# A nanobody interface with a Ryr domain-containing protein

The target is a ryanodine receptor Ryr domain-containing protein from Maricaulaceae: MRGQKIWRRSKLTEPGIDQNRLLLIAHVCHEAMRAYRAALGEDELPPWDEAEPWQVESTLAAVRFRMAHPDAPPGVQHEQWMEEKRASGWRHGAVRDNARKMHPMMMPFNDLPDTEKRKDVLIQKVVDAFLEDV

The starting binder is a nanobody of 120 residues: DVQLVESGGGLVQAGGSLGLSCAASGTDFELRSWGWYRQAPGKQREMVATSFPRGMTLYADSAKGRFTISRDNAKNTVYLQMNSLKPEDTAVYYCNYFEIISPDEAESYWGQGTQVTVSS

This is the structural model for those sequences.
Amino acid sequence: MRGQKIWRRSKLTEPGIDQNRLLLIAHVCHEAMRAYRAALGEDELPPWDEAEPWQVESTLAAVRFRMAHPDAPPGVQHEQWMEEKRASGWRHGAVRDNARKMHPMMMPFNDLPDTEKRKDVLIQKVVDAFLEDV
Amino acid sequence: DVQLVESGGGLVQAGGSLGLSCAASGTDFELRSWGWYRQAPGKQREMVATSFPRGMTLYADSAKGRFTISRDNAKNTVYLQMNSLKPEDTAVYYCNYFEIISPDEAESYWGQGTQVTVSS
């Protein structure tokens, strides 16, 4: 019995064109990130078929953004995240504090640790591979 | 303060239908992903359906084809229409949204739940 598995995703549905392509790219991005985090010794992500809805949303947003902005420099997803958080009243703080809306990664992309910067670049490169002619 | 209030639960015969509502306040409703989860006695809470902001939806295998999630941004309300109900659908149903704190971290917010009981 798989008592600790929470559910399996049956079908992801989105109105519009390119749903299969979007889902394929997101799946590959998620598994690439999963492998990278494992290689760094970080907490294990679930497989794509077991990803939490928030993980699905985060990955889809990153893929959509890169597909729409294929020439954007590295770190654009991070800057977008900061802009959304700033608009909601978040600011930099040395320690995460949800009540005060403070987060230690509220800083320019280039100031992040290299390992965090590489996560953004990894997603970008995976998406780019699907967008290039062969 | 964020408040999530589920309603519409009750007792229904197998094969019947039931509509759940979740009224939300204190958050930017249209921008959020909204979900319905359920927890049967002695079981883990499980996702039933999720509505993402751009119209994408996600359903558990057990809900596909029977349940429909929808939202009304003007009323700040998310709905779950449940058709062809089975006794195994008996559970407390929770609405939920999450806030992505960082690329690999989220915080979830839950309602108090509404009981659905499906008699055989």

The site centers on a target helix bearing Pro53, Trp54 and Glu57, which the binder covers with CDR2 and CDR3. CDR3 also reaches target Arg37, Trp81, Lys85 and the loop around Arg96. Numbering is sequential along each chain and follows no antibody scheme.

All structures and binding effects here are computed estimates, untested by experiment. Each design modifies the template, meaning the best design so far.

## I100Y

Binder Ile100, in CDR3, rests against target Glu57 and Ser58 and makes a backbone hydrogen bond to Lys85. Tyrosine brings a large predicted loss. No reliable pose emerges, but the ring is plausibly too bulky beside the helix.

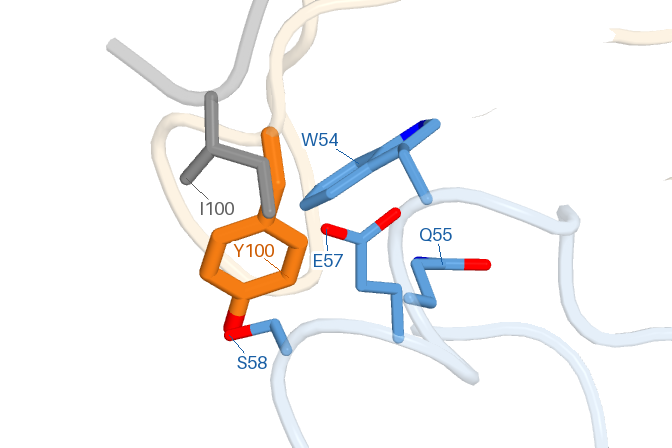
I100Y overlaid on the template's pose, with the old side chain gray, the new one orange, and target Trp54, Glu57 and Ser58 blue. Here and below, any dashes link polar atoms that lie close in one sampled model; the text goes by what most predictions agree on, which may be fewer bonds.

## M56R, T57Q and L58Q

In CDR2, binder Met56 contacts target Leu60, binder Leu58 contacts target Trp7, and Thr57 between them has no stable partner. Predicted affinity decreases sharply, and the binder cannot be placed with confidence. Making two hydrophobic contacts polar is a likely cause, though no change is isolated.

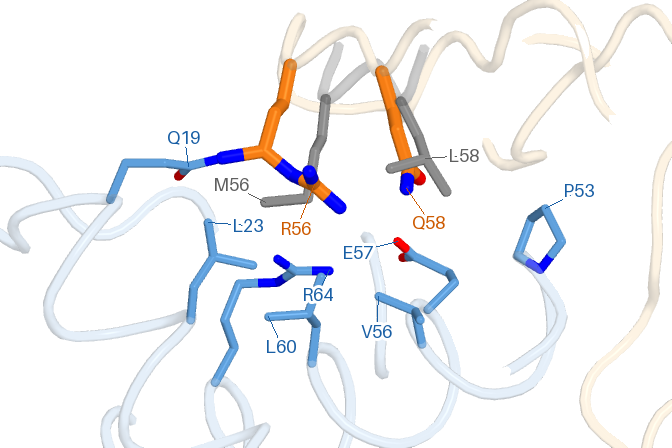
M56R and L58Q near target Leu23, Val56 and Leu60.

## G55R

Binder Gly55, in CDR2, only grazes target Thr13. Arginine leaves predicted affinity about level, and the template stands. The new side chain finds no lasting partner, suggesting that it faces solvent.

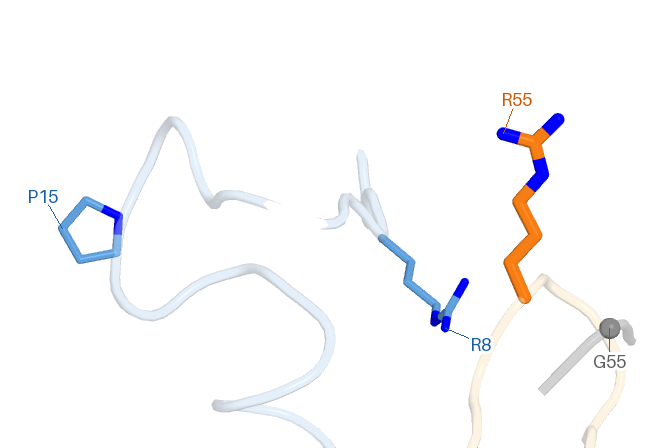
G55R near target Arg8 and Pro15.

## F98G

Binder Phe98, in CDR3, lies across target Pro53, Trp54 and Glu57. The predicted effect of glycine is strongly negative, with no dependable pose. Removing the ring probably leaves a central cavity and loosens the loop.

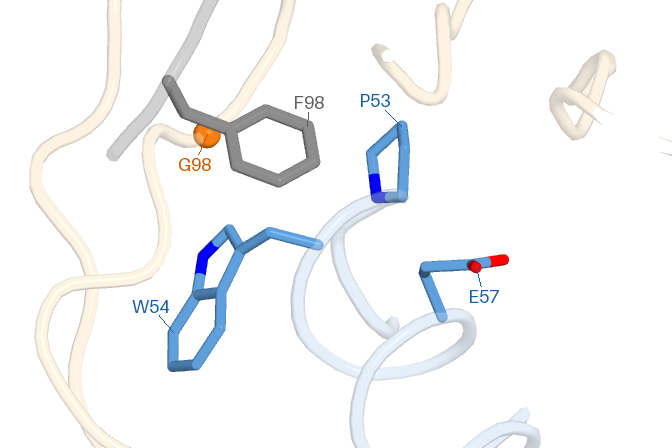
F98G beside target Pro53, Trp54 and Glu57.

## G55V, P103Y and E105S

Binder Gly55 skims target Thr13, while in CDR3 Pro103 brushes target Trp54 and Ser58, and Glu105 forms a salt bridge with target Arg96. The combination gives a predicted loss. The pose shifts as binder Tyr103 meets target Met33, Lys119, Asp120 and Ile123, with binder Val55 unengaged and Ser105 grazing target Trp54. The new packing may not repay the lost salt bridge.

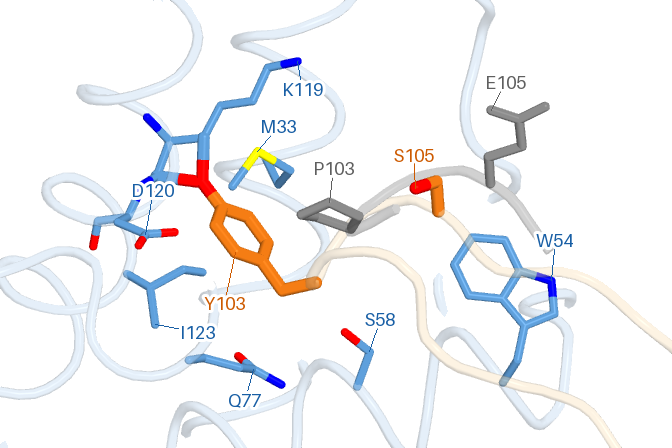
P103Y and E105S with target Met33, Trp54, Asp120 and Ile123.

## E105D

Binder Glu105 lies against target Arg96 and pairs with its charge. With aspartate, predicted affinity increases, and this design becomes the template. Asp105 keeps the salt bridge and adds a hydrogen bond to target Asn98. Binder Ser102 now engages target Trp81 and His103, and binder Asp104 escapes the like charge of target Glu42. The shorter acid seems to let CDR3 settle more comfortably.

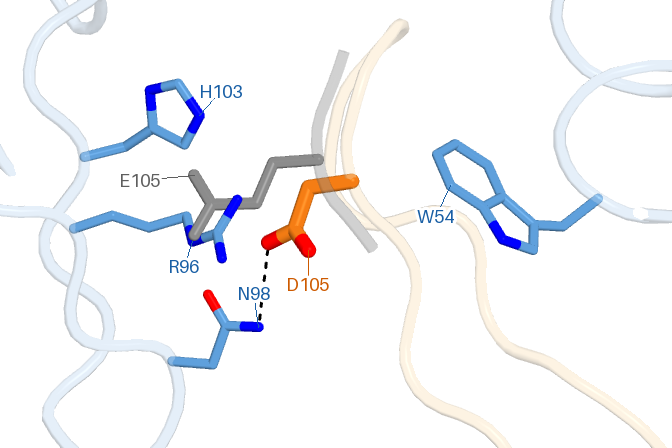
E105D beside target Arg96, Asn98 and His103.

## L31D, F52L and P53L

Binder Leu31, in CDR1, has no regular contact. In CDR2, Phe52 covers target Pro53, Val56 and Glu57, and the binder's own Pro53 just reaches that glutamate. The result is a predicted gain, and all three changes join the template. Binder Leu52 and Leu53 both contact target Glu57, the latter adding a backbone hydrogen bond, while binder Asp31 stays free. Replacing proline frees a backbone NH, which may contribute.

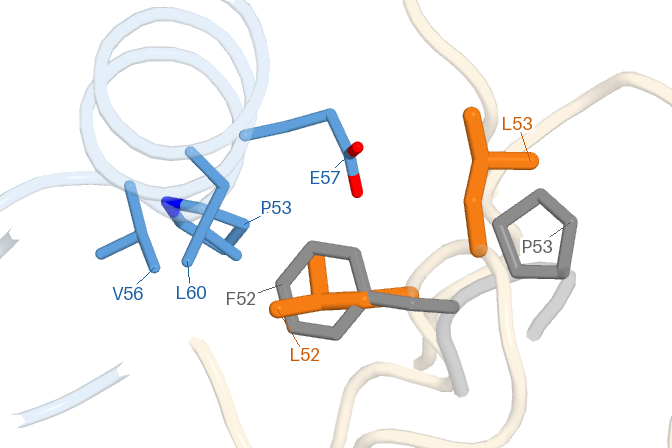
F52L and P53L against target Pro53, Val56 and Glu57.

## L53I, F98I and E107D

Binder Leu53 bonds to target Glu57, Phe98 spans target Pro53, Trp54 and Glu57, and Glu107 grazes target Asn98. A large predicted loss follows. Binder Ile53 preserves its contacts and Asp107 bonds to target Asn98, but Ile98 no longer reaches target Glu57. Framework contacts with target Glu52 and Pro53 also vanish. The missing aromatic ring is a reasonable suspect, given F98G.

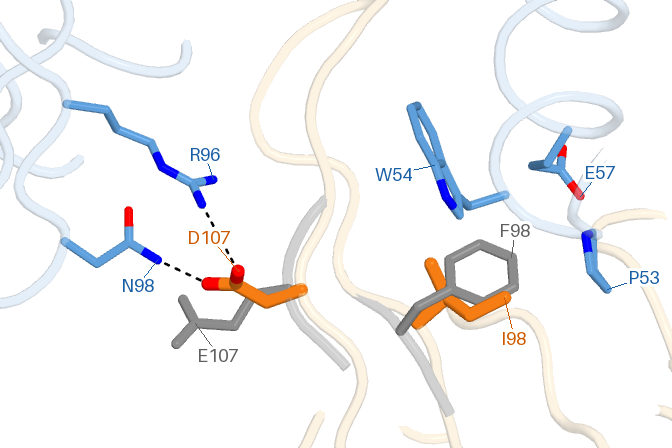
F98I and E107D with target Trp54, Glu57 and Asn98.

## L53I, G55L and P103T

Binder Leu53 and Pro103 make backbone hydrogen bonds to target Glu57 and Ser58 respectively, and binder Gly55 brushes target Gln19. The predicted effect is negative. In a shifted pose, binder Leu55 meets target Glu57, Leu60 and Arg64, and binder Thr103 bonds to target Asp120. Backbone bonds to target Glu57, Ser58 and Trp81 disappear, which may outweigh these additions.

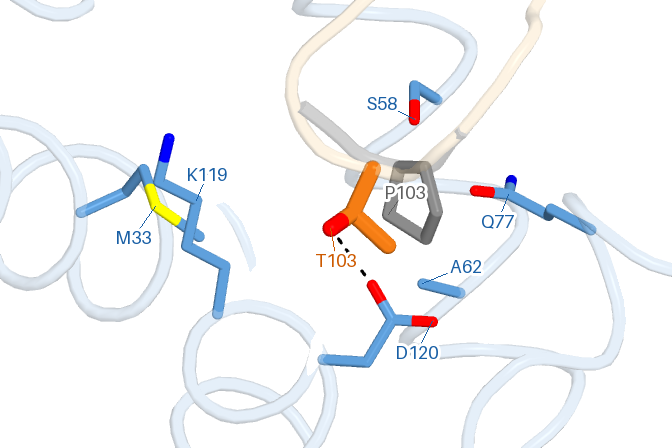
P103T near target Ser58 and Asp120, with the template overlaid on the new pose.

## A106D

Binder Ala106, in CDR3, sits against target Trp54. Aspartate greatly decreases predicted affinity and leaves the pose uncertain. A carboxylate pressed against the indole would probably shed water without finding a compensating partner.

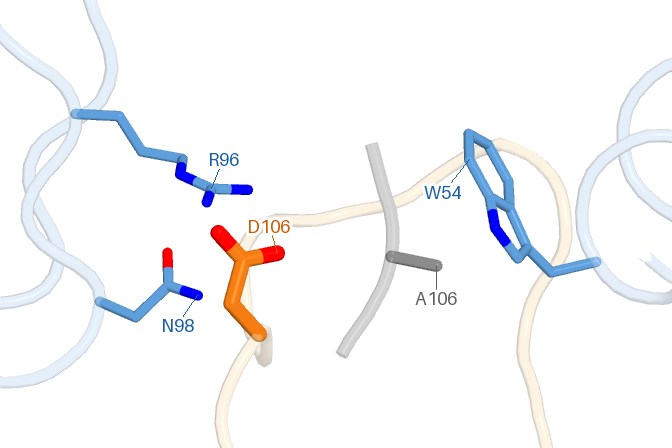
A106D overlaid on the template's pose near target Trp54, Arg96 and Asn98.

## I101Y

Binder Ile101 leans on target Trp90 while its backbone bonds to target Trp81 and Lys85. The predicted loss with tyrosine is large. Without a trustworthy pose the cause is unclear, although a bigger side chain could pry those bonds apart.

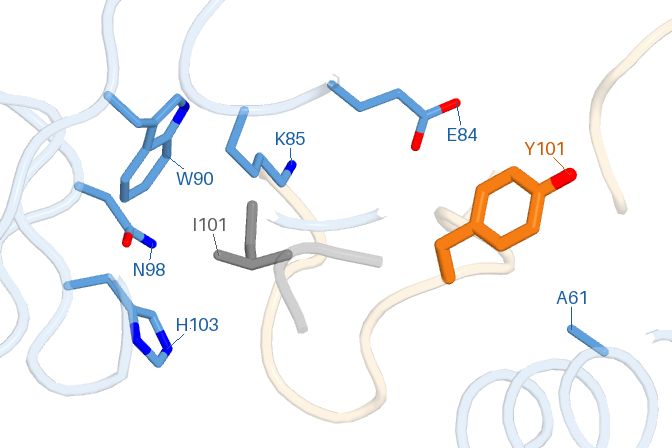
I101Y overlaid on the template's pose near target Lys85, Trp90 and His103.

## L53Y, F98W and D105T

Binder Leu53 bonds to target Glu57, Phe98 covers the central helix, and Asp105 pairs with target Arg96. The predicted effect is roughly neutral, so the template stays. Binder Trp98 still covers target Pro53 and Trp54 and hydrogen-bonds to Glu57, which binder Tyr53 hardly reaches. Binder Thr105 holds target Arg96 through a hydrogen bond. Gains and losses may cancel.

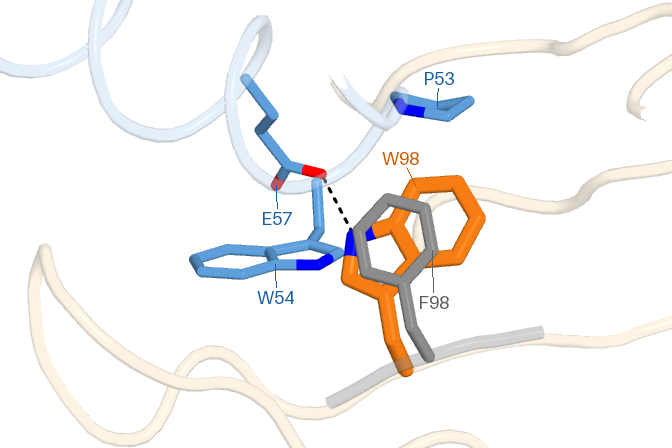
F98W beside target Pro53, Trp54 and Glu57.

## R54G, M56I and S108H

Binder Arg54 makes a backbone bond to target Gln19 but lies against the like-charged target Arg64. Binder Met56 contacts target Gln19, Leu22, Leu23 and Leu60, and binder Ser108 has no steady partner. Predicted affinity increases, and all three changes enter the template.

Binder Gly54 keeps the backbone bond, Ile56 contacts target Leu23 and Leu60, and His108 grazes target Trp54. Binder Leu53 gains a backbone bond to target Arg64, and binder Leu52 reaches target Pro53 and Val56, although bonds to target Glu52 and Ser58 are lost. Relief of charge repulsion plausibly lets CDR2 fit closer.

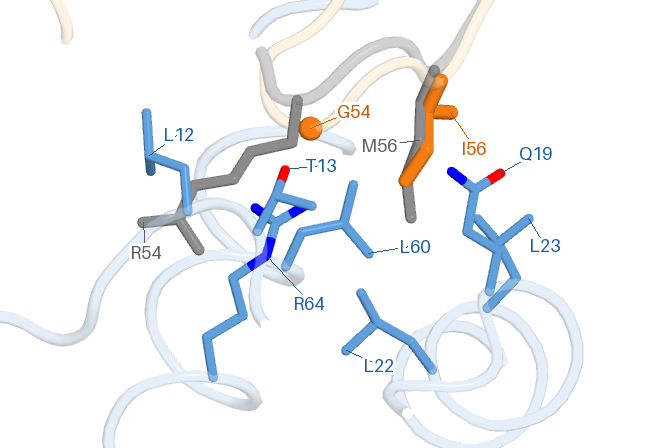
R54G and M56I with target Gln19, Leu23, Leu60 and Arg64.

## G54D, I56L and A106I

Binder Gly54 bonds to target Gln19, Ile56 touches target Leu23 and Leu60, and Ala106 meets target Trp54. Together the changes have a strongly negative predicted effect. Binder Asp54 forms a salt bridge with target Arg64, yet Leu53 loses both backbone bonds and Leu56 leaves target Leu60. Binder Ile106 still touches the tryptophan. CDR2 may be distorted, or the extra bulk at 106 may displace the binder.

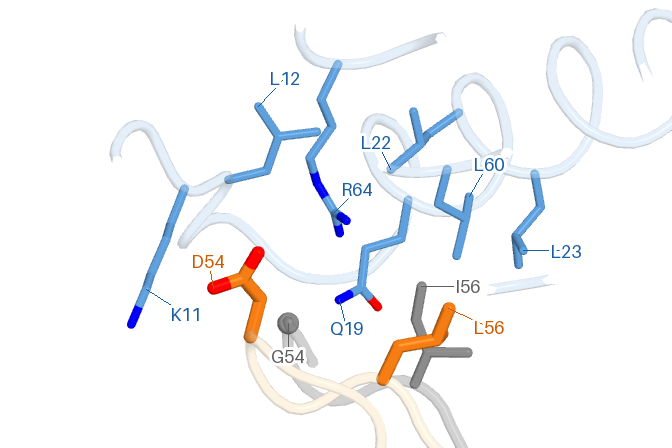
G54D and I56L with target Gln19, Leu23, Leu60 and Arg64.

## F98Y, D104W and D105L

Binder Phe98 covers the central helix, Asp104 pairs with target Arg37, and Asp105 bonds to target Asn98. Predicted affinity decreases steeply. Binder Tyr98 keeps the ring contacts and bonds to target Glu57, while CDR2 loses contacts with that residue. Binder Trp104 meets target His103 and Met105, and binder Leu105 merely rests on target Asn98. Giving up both acids' polar interactions probably contributes.

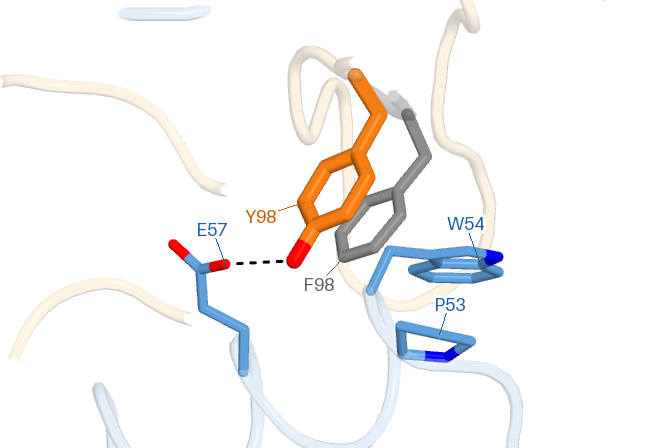
F98Y beside target Pro53, Trp54 and Glu57.

## H108R

Binder His108 makes only glancing contact with target Trp54. Predicted affinity is essentially unchanged with arginine, which is not kept. Arg108 forms a salt bridge with target Glu52, perhaps offset by binder Asp104 approaching the like-charged target Glu116.

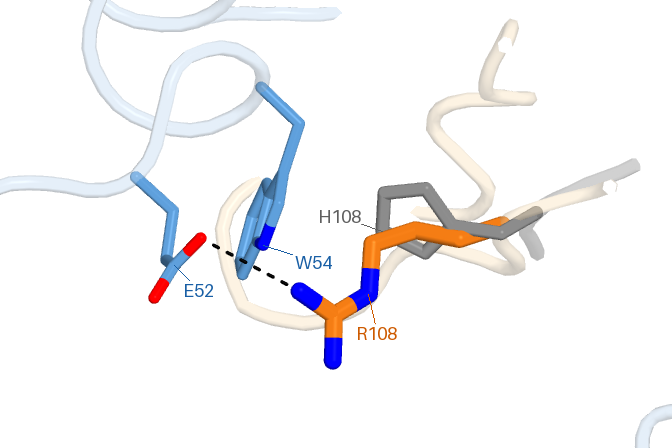
H108R near target Glu52 and Trp54.

## The resulting design and what the predictions favor

The best design carries L31D, F52L, P53L, R54G, M56I, E105D and S108H, for a large predicted gain over the start: DVQLVESGGGLVQAGGSLGLSCAASGTDFEDRSWGWYRQAPGKQREMVATSLLGGITLYADSAKGRFTISRDNAKNTVYLQMNSLKPEDTAVYYCNYFEIISPDDAEHYWGQGTQVTVSS

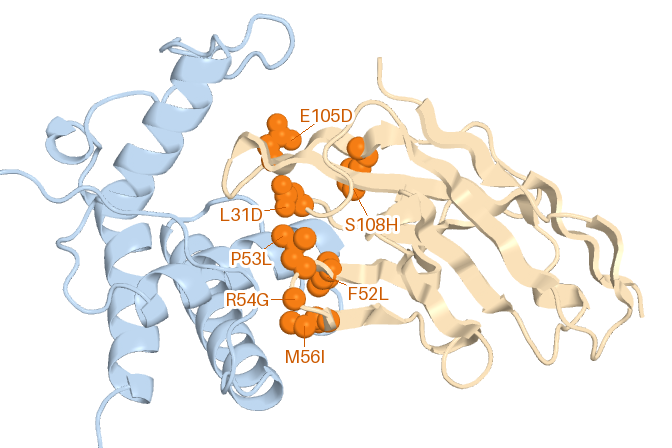
The final complex, with the target pale blue, the binder pale orange and the changed side chains as orange spheres.

In CDR3, the predictions favor an aromatic ring at binder position 98, over target Pro53, Trp54 and Glu57. Isoleucine is strongly preferred to tyrosine at binder 100 and 101, and alanine to aspartate at 106. Short polar side chains complete the loop, with binder Ser102, Asp104 and Asp105 facing target His103, Arg37 and Asn98 respectively.

In CDR2, the favored pattern is aliphatic side chains at 52, 53, 56 and 58, glycine at 54, and a backbone able to bond with target Gln19, Glu57 and Arg64. These preferences come from combined changes, so each is less certain. The predictions argue against positive charge beside target Arg64, polar groups on the hydrophobic contacts, and new contacts that come at the cost of existing backbone hydrogen bonds.